A nanobody against a Paenibacillus G3E family GTPase

The nanobody covered a patch of this GTPase made of one face of a helix, neighbouring strands and the adjoining loops, a mix of hydrophobic and charged side chains. All structures and outcomes here came from computer prediction, and real binding may differ.

Target: MEGHHHHHEDDVRSIVLQETRPLDLEKVNRIINEWLVEHSYDLYRYKGILNVKAIKNRVVFQGVHMISGIDADREWNEGEDRTSRIVLIGRNFDEEWFRSRFSECAIKEANS

Starting nanobody: EVQLVESGGGLVQAGGSLRLSCVASGITLSNHILAWYRQPPGNERDWVATIAGGSTDYADSVKGRFTVSRDNAKNTLYLQMNSLEPEDTATYYCWDYYSNIWGQGTLVTVSS

Structure prediction before any mutation:
């Protein structure tokens, strides 16, 4: 009997999250910890460079499964693109959910 | 167990100075991303200052009046507060990004 039983194979993929606005440091910590707690089984590796309002240096973020690290790196160069980017590698994650949560870390501008 | 303990708060006249200390135990603070936050009475917690690597950053409202520093030998984060204003009245917290540990807070009251 042929069927769709082989559809249960794991699909490992990567996505890139981006945010051009500066990020709020405490929100970044909270959201990343949510990812580690709620998605640790599905999220294999993550790495990124963050533009955090409270830190003028590049903020390097990386992790493997439930182990994560964050460090201030070198200062941003003059004219350097300061877009925050995180690469996520894993399976079965809701890409739109991760994008939305990452976007929530951005500092809201008071221009409306 | 990791703990952060703030001290140095108190009552001070406007224009005065205070130095807050945050002593860590169970963790070494060197090279950590560390921050001071404050919670004014009846308000949300606001970011005050960050030290990351050899770099410091400040909220606009305290820039030029407050100085964050770290003494690695004493495993202590400091906040020197000068030219205090009544609007600086708040409970001040130190925070370590890596451990996600907050101190218990130290109250600063600035009288006019």
């Amino acid at each position: 009997m042929e069927g769709h039983h082989h559809h249960h194979e794991d699909d490992v993929r990567s996505i890139v999250l981006q945010e051009t606005r500066p990020l709020d440091l405490e929100k970044v910590n909270r959201i990343i910890n949510e990812w580690l707690v709620e998605h640790s089984y599905d999220l294999y590796r993550y790495k990124g460079i963050l533009n955090v309002k409270a830190i003028k240096n590049r903020v390097v973020f990386q992790g493997v499964h439930m182990i994560s690290g964050i460090d201030a790196d070198r200062e941003w160069n003059e004219g350097e693109d300061r877009t925050s980017r995180i690469v996520l590698i894993g399976r079965n994650f809701d890409e739109e959910w991760f994008r939305s949560r990452f976007s929530e870390c951005a500092i809201k501008e008071a221009n409306s | 167990e990791v703990q952060l303990v703030e001290s140095g708060g108190g009552l001070v006249q406007a224009g005065g100075s205070l130095r807050l200390s945050c002593v860590a135990s169970g963790i070494t603070l060197s090279n950590h991303i560390l921050a001071w936050y404050r919670q004014p009475p009846g308000n949300e917690r606001d970011w005050v200052a960050t030290i990351a690597g050899g770099s410091t950053d400040y909220a606009d409202s305290v820039k030029g009046r407050f100085t964050v520093s770290r003494d690695n030998a004493k495993n202590t984060l400091y906040l020197q507060m000068n030219s205090l204003e009544p609007e600086d009245t708040a409970t001040y917290y130190c925070w370590d990004y890596y451990s996600n540990i907050w101190g218990q807070g130290t109250l600063v009251t600035v009288s006019s």

Numbering runs sequentially along each chain, without an antibody scheme. All mutations were in the binder, and each variant was compared with the working design, the best found up to that point.

In the starting model, CDR2 lay along target loop residues A54, I55 and K56. CDR3 covered target helix residues L25, E26 and N29 and reached strand residue I70.

1. I33K/Y97W changed CDR1's I33, which touched target I55 and I70, and CDR3's Y97, which touched target L25, N29 and I70. In simulations, the variant was predicted to bind far less favorably than the working design. No reliable pose emerged. Burying lysine among hydrophobic residues may have been costly, but the two mutations were not separated.

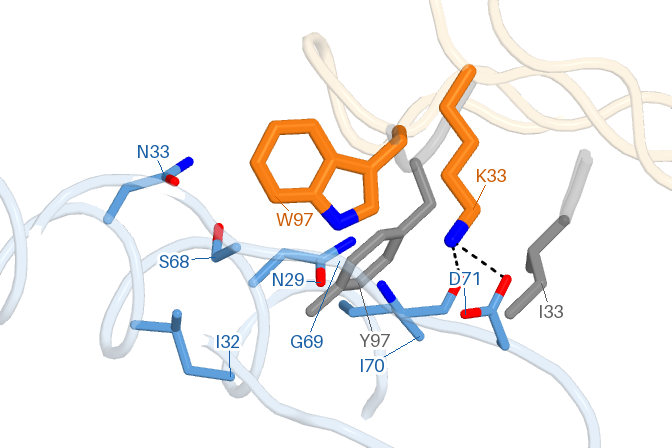
I33K/Y97W near target N29, I70 and D71, with old side chains gray, new ones orange and target residues blue. The close-ups each come from a single predicted structure, whose polar contacts are dashed; the text counts only contacts that most of the models share.

2. D57G/N100I replaced CDR2's D57, which lay against target A54, I55 and K56, and CDR3's N100, which hydrogen-bonded to target N29. The expected effect on affinity was strongly detrimental. The model could not place the binder with confidence, perhaps because two hydrogen-bonding side chains went at once.

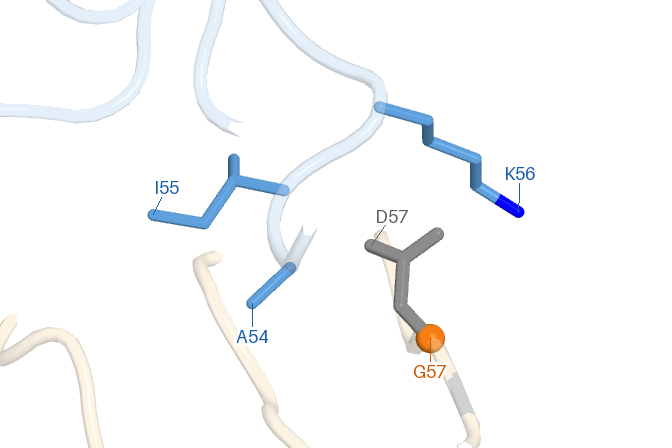
D57G, overlaid on the earlier pose, with target A54, I55 and K56.

3. G53R put arginine in place of a CDR2 glycine that only grazed target A72. The binder was predicted to show a large loss in affinity. No dependable pose was found, so contacts offered no explanation.

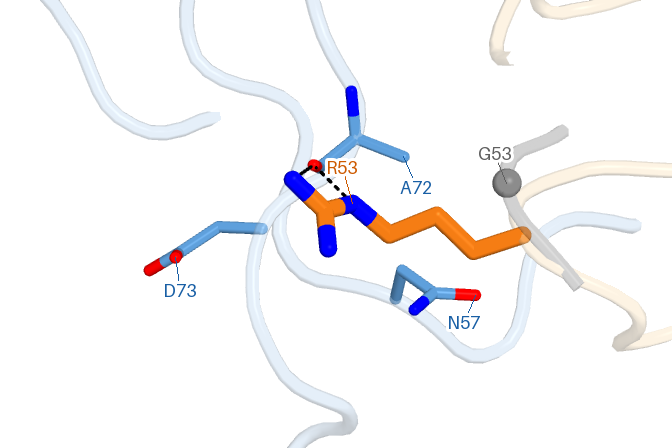
G53R with target N57, A72 and D73.

4. D57N altered the aspartate that rested on target A54, I55 and K56 and hydrogen-bonded to the K56 backbone. By prediction, the binder plausibly bound better, and this became the working design. The asparagine touched target A54 and K56 and bonded to the backbone of target K53. Unlike aspartate, an amide can donate a hydrogen bond, which probably suited the loop's carbonyls.

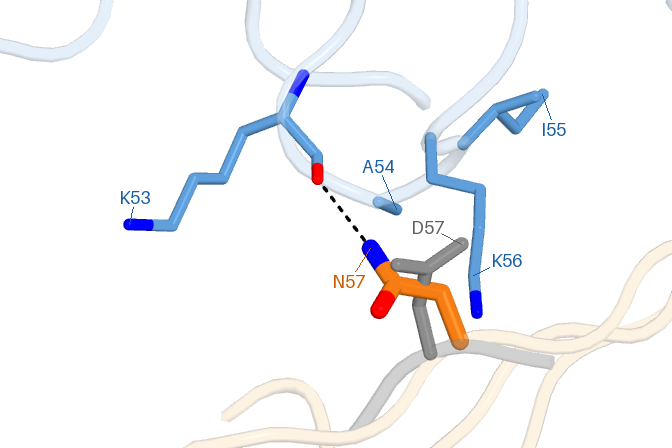
D57N beside the target loop from K53 to K56.

5. G53R/Y98T changed G53, which now had no steady contact, and CDR3's Y98, which lay on target I70 and bonded to its backbone. Modelled binding was enhanced, and both mutations were kept. R53 rested on target A72 and bonded to its backbone, while T98 only brushed target I70. Binder R45 gained a salt bridge to target E26, and binder I33 shifted from target I70 to A72. Since G53R had fared badly alone, it apparently depended on T98, the earlier D57N, or both.

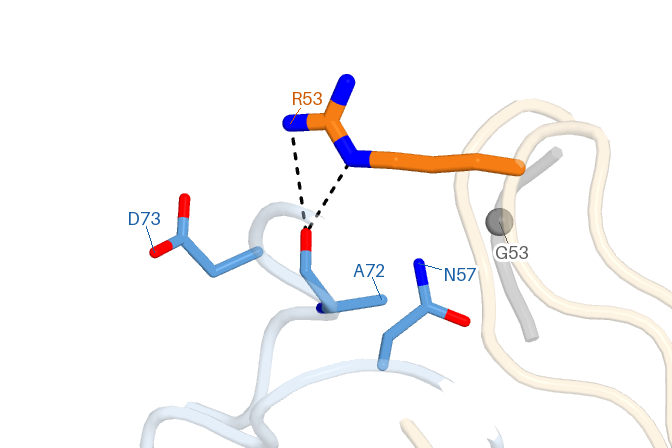
G53R with target N57, A72 and D73.

6. A52H/R53I altered CDR2's A52, in faint contact with target I55, N57 and A72, and the arginine bonded to target A72. The pair was computed to make the binder much less potent, and no trustworthy pose remained. Histidine may have crowded the site, and isoleucine has no side-chain donor to replace arginine's.

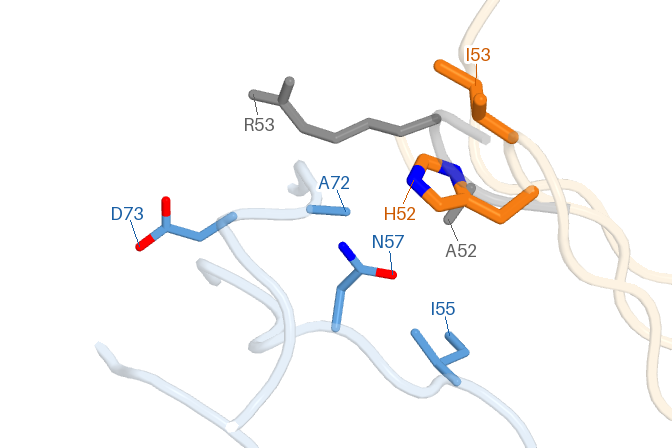
A52H/R53I with target I55, N57, A72 and D73.

7. I33V/Y97R shortened I33, then against target I55 and A72, and replaced Y97, against target L25, N29 and I70. The simulated variant was expected to bind far less favorably. Its position was uncertain. Arginine was probably a poor match for this largely hydrophobic spot, though valine may have contributed.

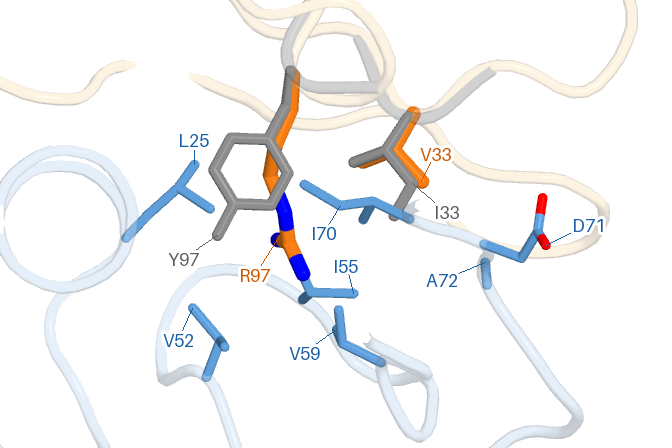
I33V/Y97R, overlaid on the earlier pose, with target L25, I55, I70 and A72.

8. T98F/N100Y replaced T98, which skimmed target I70, and N100, which bonded to target N29. The predicted effect on affinity was severely detrimental. F98 still hardly reached the target, while Y100 lay on target E26, N29 and I70. Binder R45 lost its salt bridge, binder N57 its bond to target K53, and binder W95 its contact with target L25, suggesting that the rings displaced the binder.

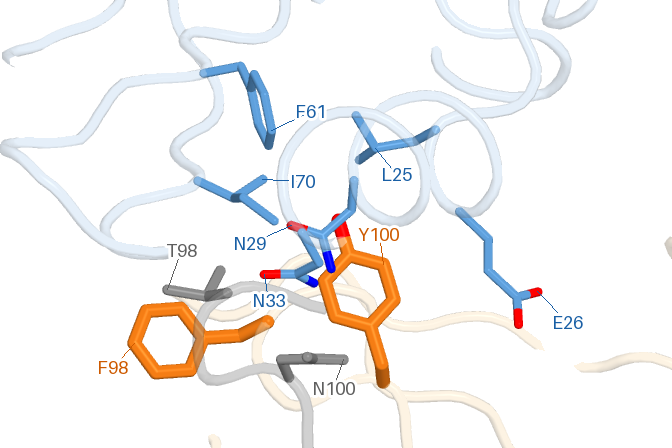
T98F/N100Y with target L25, E26, N29 and I70.

9. Y97K changed only the tyrosine resting on target L25, N29 and I70. A large loss in affinity was forecast, and no convincing pose appeared. This isolated position 97, where a flexible, charged chain probably could not replace a ring among hydrophobic neighbours.

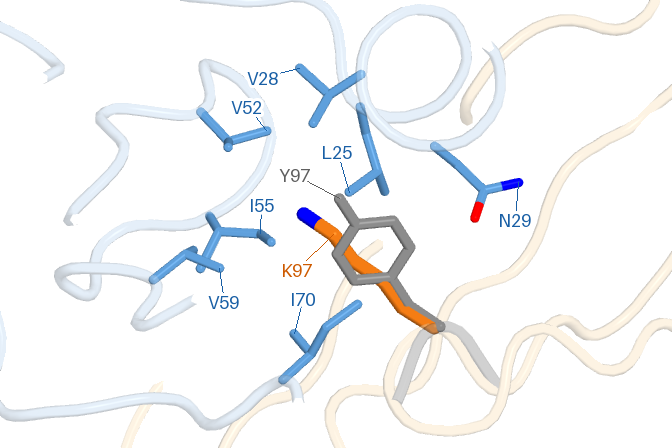
Y97K, overlaid on the earlier pose, with target L25, N29, I55 and I70.

10. W95D/Y97Q removed two CDR3 aromatics: W95, on target L25, E26 and N29, and Y97, on target L25, N29 and I70. The model predicted much worse binding. D95 made no lasting contact, Q97 kept only target L25, and binder T50, N57 and N100 each lost a hydrogen bond. The likely cost was lost cover over the helix, possibly with repulsion between D95 and target E26.

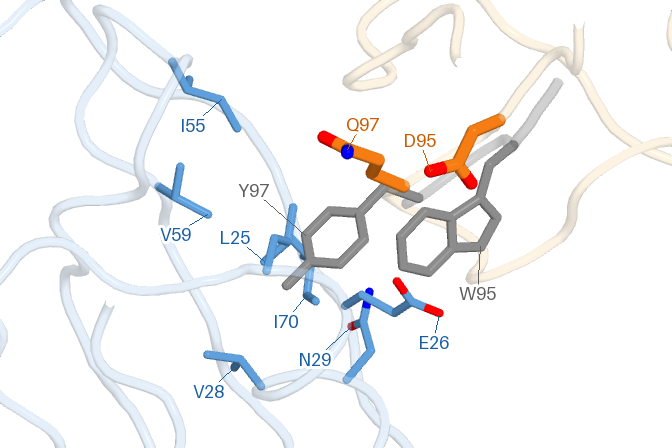
W95D/Y97Q with target L25, E26, N29 and I70.

11. T98M lengthened the residue that lightly touched target I70. Predicted binding was sharply reduced. Methionine only grazed target I70 and D71, and a few contacts were gained elsewhere, including binder S55's hydrogen bond to target N57. The contacts did not explain the drop.

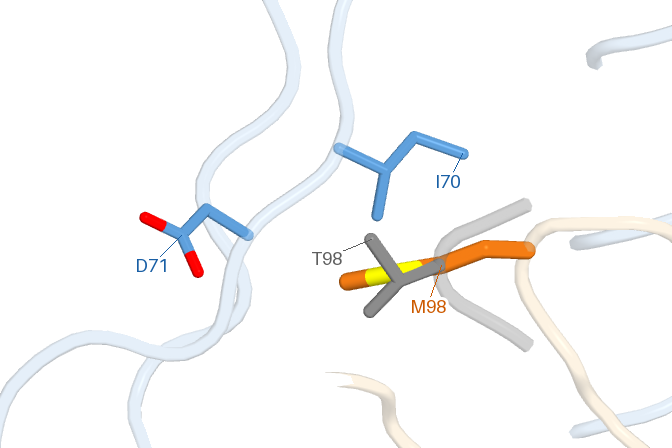
T98M with target I70 and D71.

12. S55T/N57D changed CDR2's S55, bonded to target E75, and binder N57, bonded to the backbone of target K53 and A54. The pair was expected to render the binder far less potent. T55 kept the E75 bond and also touched target K56. D57 formed a salt bridge with K56 but lost both backbone bonds. That trade was probably unfavorable, consistent with variant 4, although T55 was not tested alone.

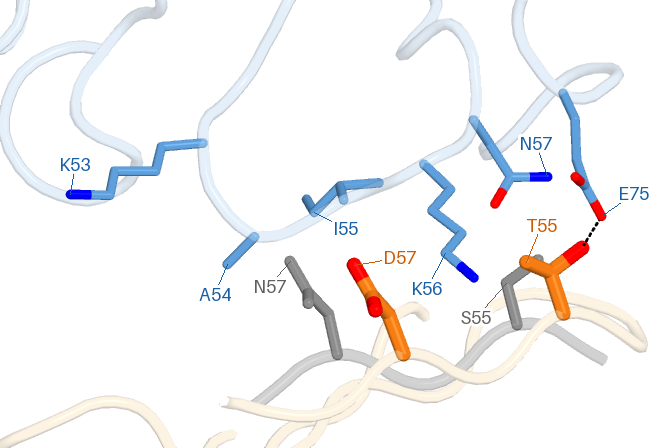
S55T/N57D with target K53, A54, K56 and E75.

13. T56Y/N100L replaced CDR2's T56, whose backbone bonded to target K56, and N100, bonded to target N29. In simulations the variant was predicted to bind more favorably, and it became the working design. Y56 kept the backbone bond, while L100 spread across target E26, N29 and I70. Binder W102 gained a hydrogen bond to target E26 and binder Y97 reached target I55, though binder R45's salt bridge and binder N57's bond to target K53 were lost. Leucine's broader packing may have helped, but neither mutation was isolated.

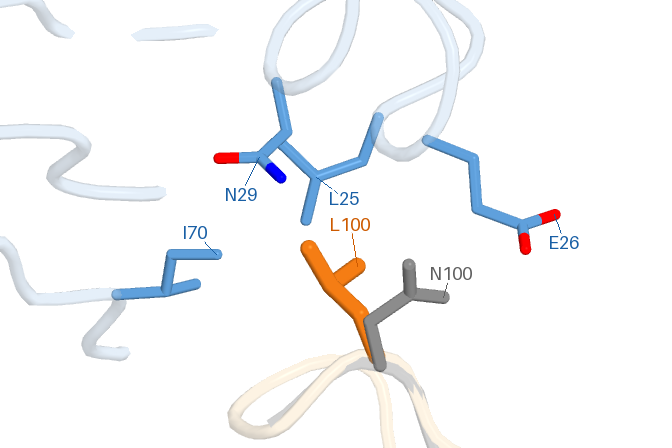
N100L with target L25, E26, N29 and I70, the old binder overlaid on the new pose.

14. A52R/N57D altered A52, which just reached target N57 and A72, and binder N57, which touched target K56 and bonded to the target A54 backbone. The computed effect on affinity was strongly detrimental, with no credible pose. Position 52 may have lacked room, and aspartate again removed a hydrogen-bond donor.

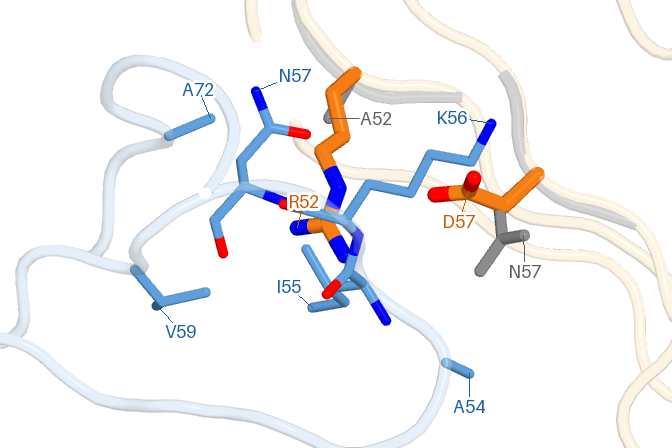
A52R/N57D, overlaid on the earlier pose, with target A54, K56, N57 and A72.

15. Y97W enlarged the ring that now sat on target L25 and I55. The binder was predicted to suffer a large loss in affinity. Yet W97 touched more of the target, adding V28, N29, V52, V59 and I70. Meanwhile binder L100 lost target N29 and I70, and binder W95 lost target E26. The indole seemed to gain contacts at its neighbours' expense.

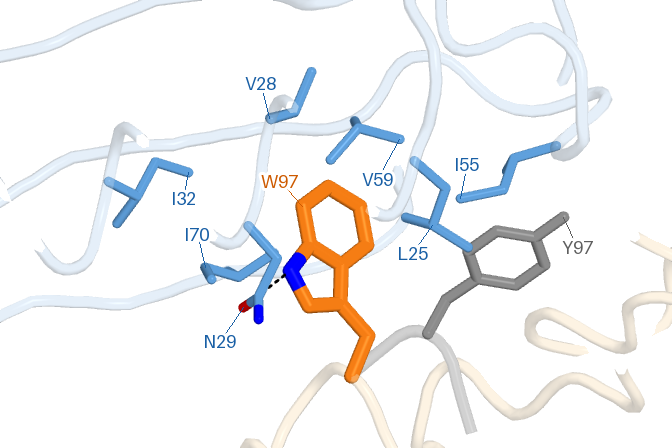
Y97W with target L25, V28, N29, I55, V59 and I70.

16. Y97W/L100N changed Y97, on target L25 and I55, together with L100, on target E26, N29 and I70. By prediction, the binder plausibly bound about the same, so the working design stood. W97 again packed widely and bonded to the target L25 backbone, N100 touched target N29, and binder R45 regained its salt bridge. Compared with variant 15, asparagine recovered the loss, suggesting that W97 and L100 competed for space.

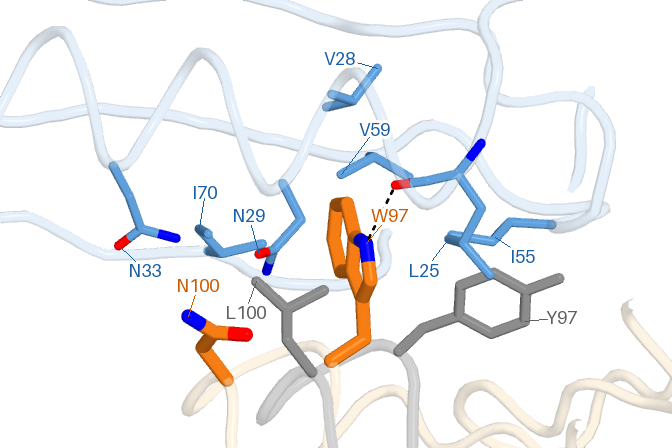
Y97W/L100N with target L25, V28, N29, V59 and I70.

The best design was variant 13, carrying G53R/T56Y/D57N/Y98T/N100L. It had a confidently modelled interface and was predicted to bind far better than the starting nanobody.

Final nanobody: EVQLVESGGGLVQAGGSLRLSCVASGITLSNHILAWYRQPPGNERDWVATIARGSYNYADSVKGRFTVSRDNAKNTLYLQMNSLEPEDTATYYCWDYTSLIWGQGTLVTVSS

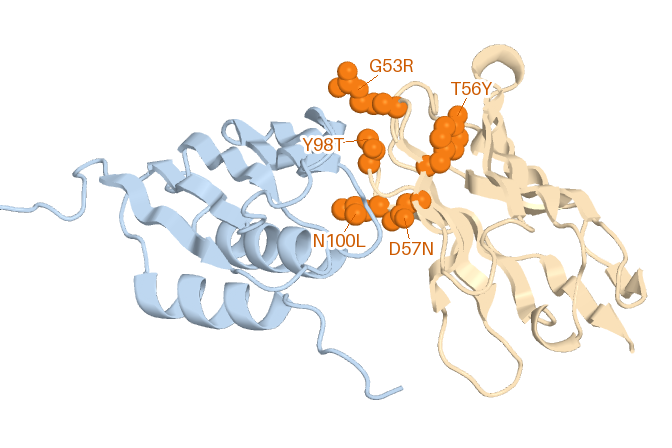
The final complex, with the target pale blue, the binder pale orange and the changed side chains as orange spheres.

For this target, the predictions favored a CDR2 that hydrogen-bonds to exposed backbone. Binder T50 and N57 bonded to target A54, binder Y56 used its own backbone to hold target K56, and binder R53 bonded to target A72, though arginine succeeded only alongside N57 and T98. Position 57 did better as an amide than as an acid, and binder S55 added bonds to target N57 and E75.

Over the helix and hydrophobic strand residues, the predictions favored nonpolar cover: binder I33 on target I55 and V59, binder W95 on target E26, and an aromatic at 97 on target L25 and I55. Positions 97 and 100 were best chosen together, tyrosine with leucine or tryptophan with asparagine. The models argued against positive charge at 97, W97 beside L100, and methionine in place of T98. Variants that enlarged A52 or replaced I33 or W95 also fared badly, though each carried a second mutation.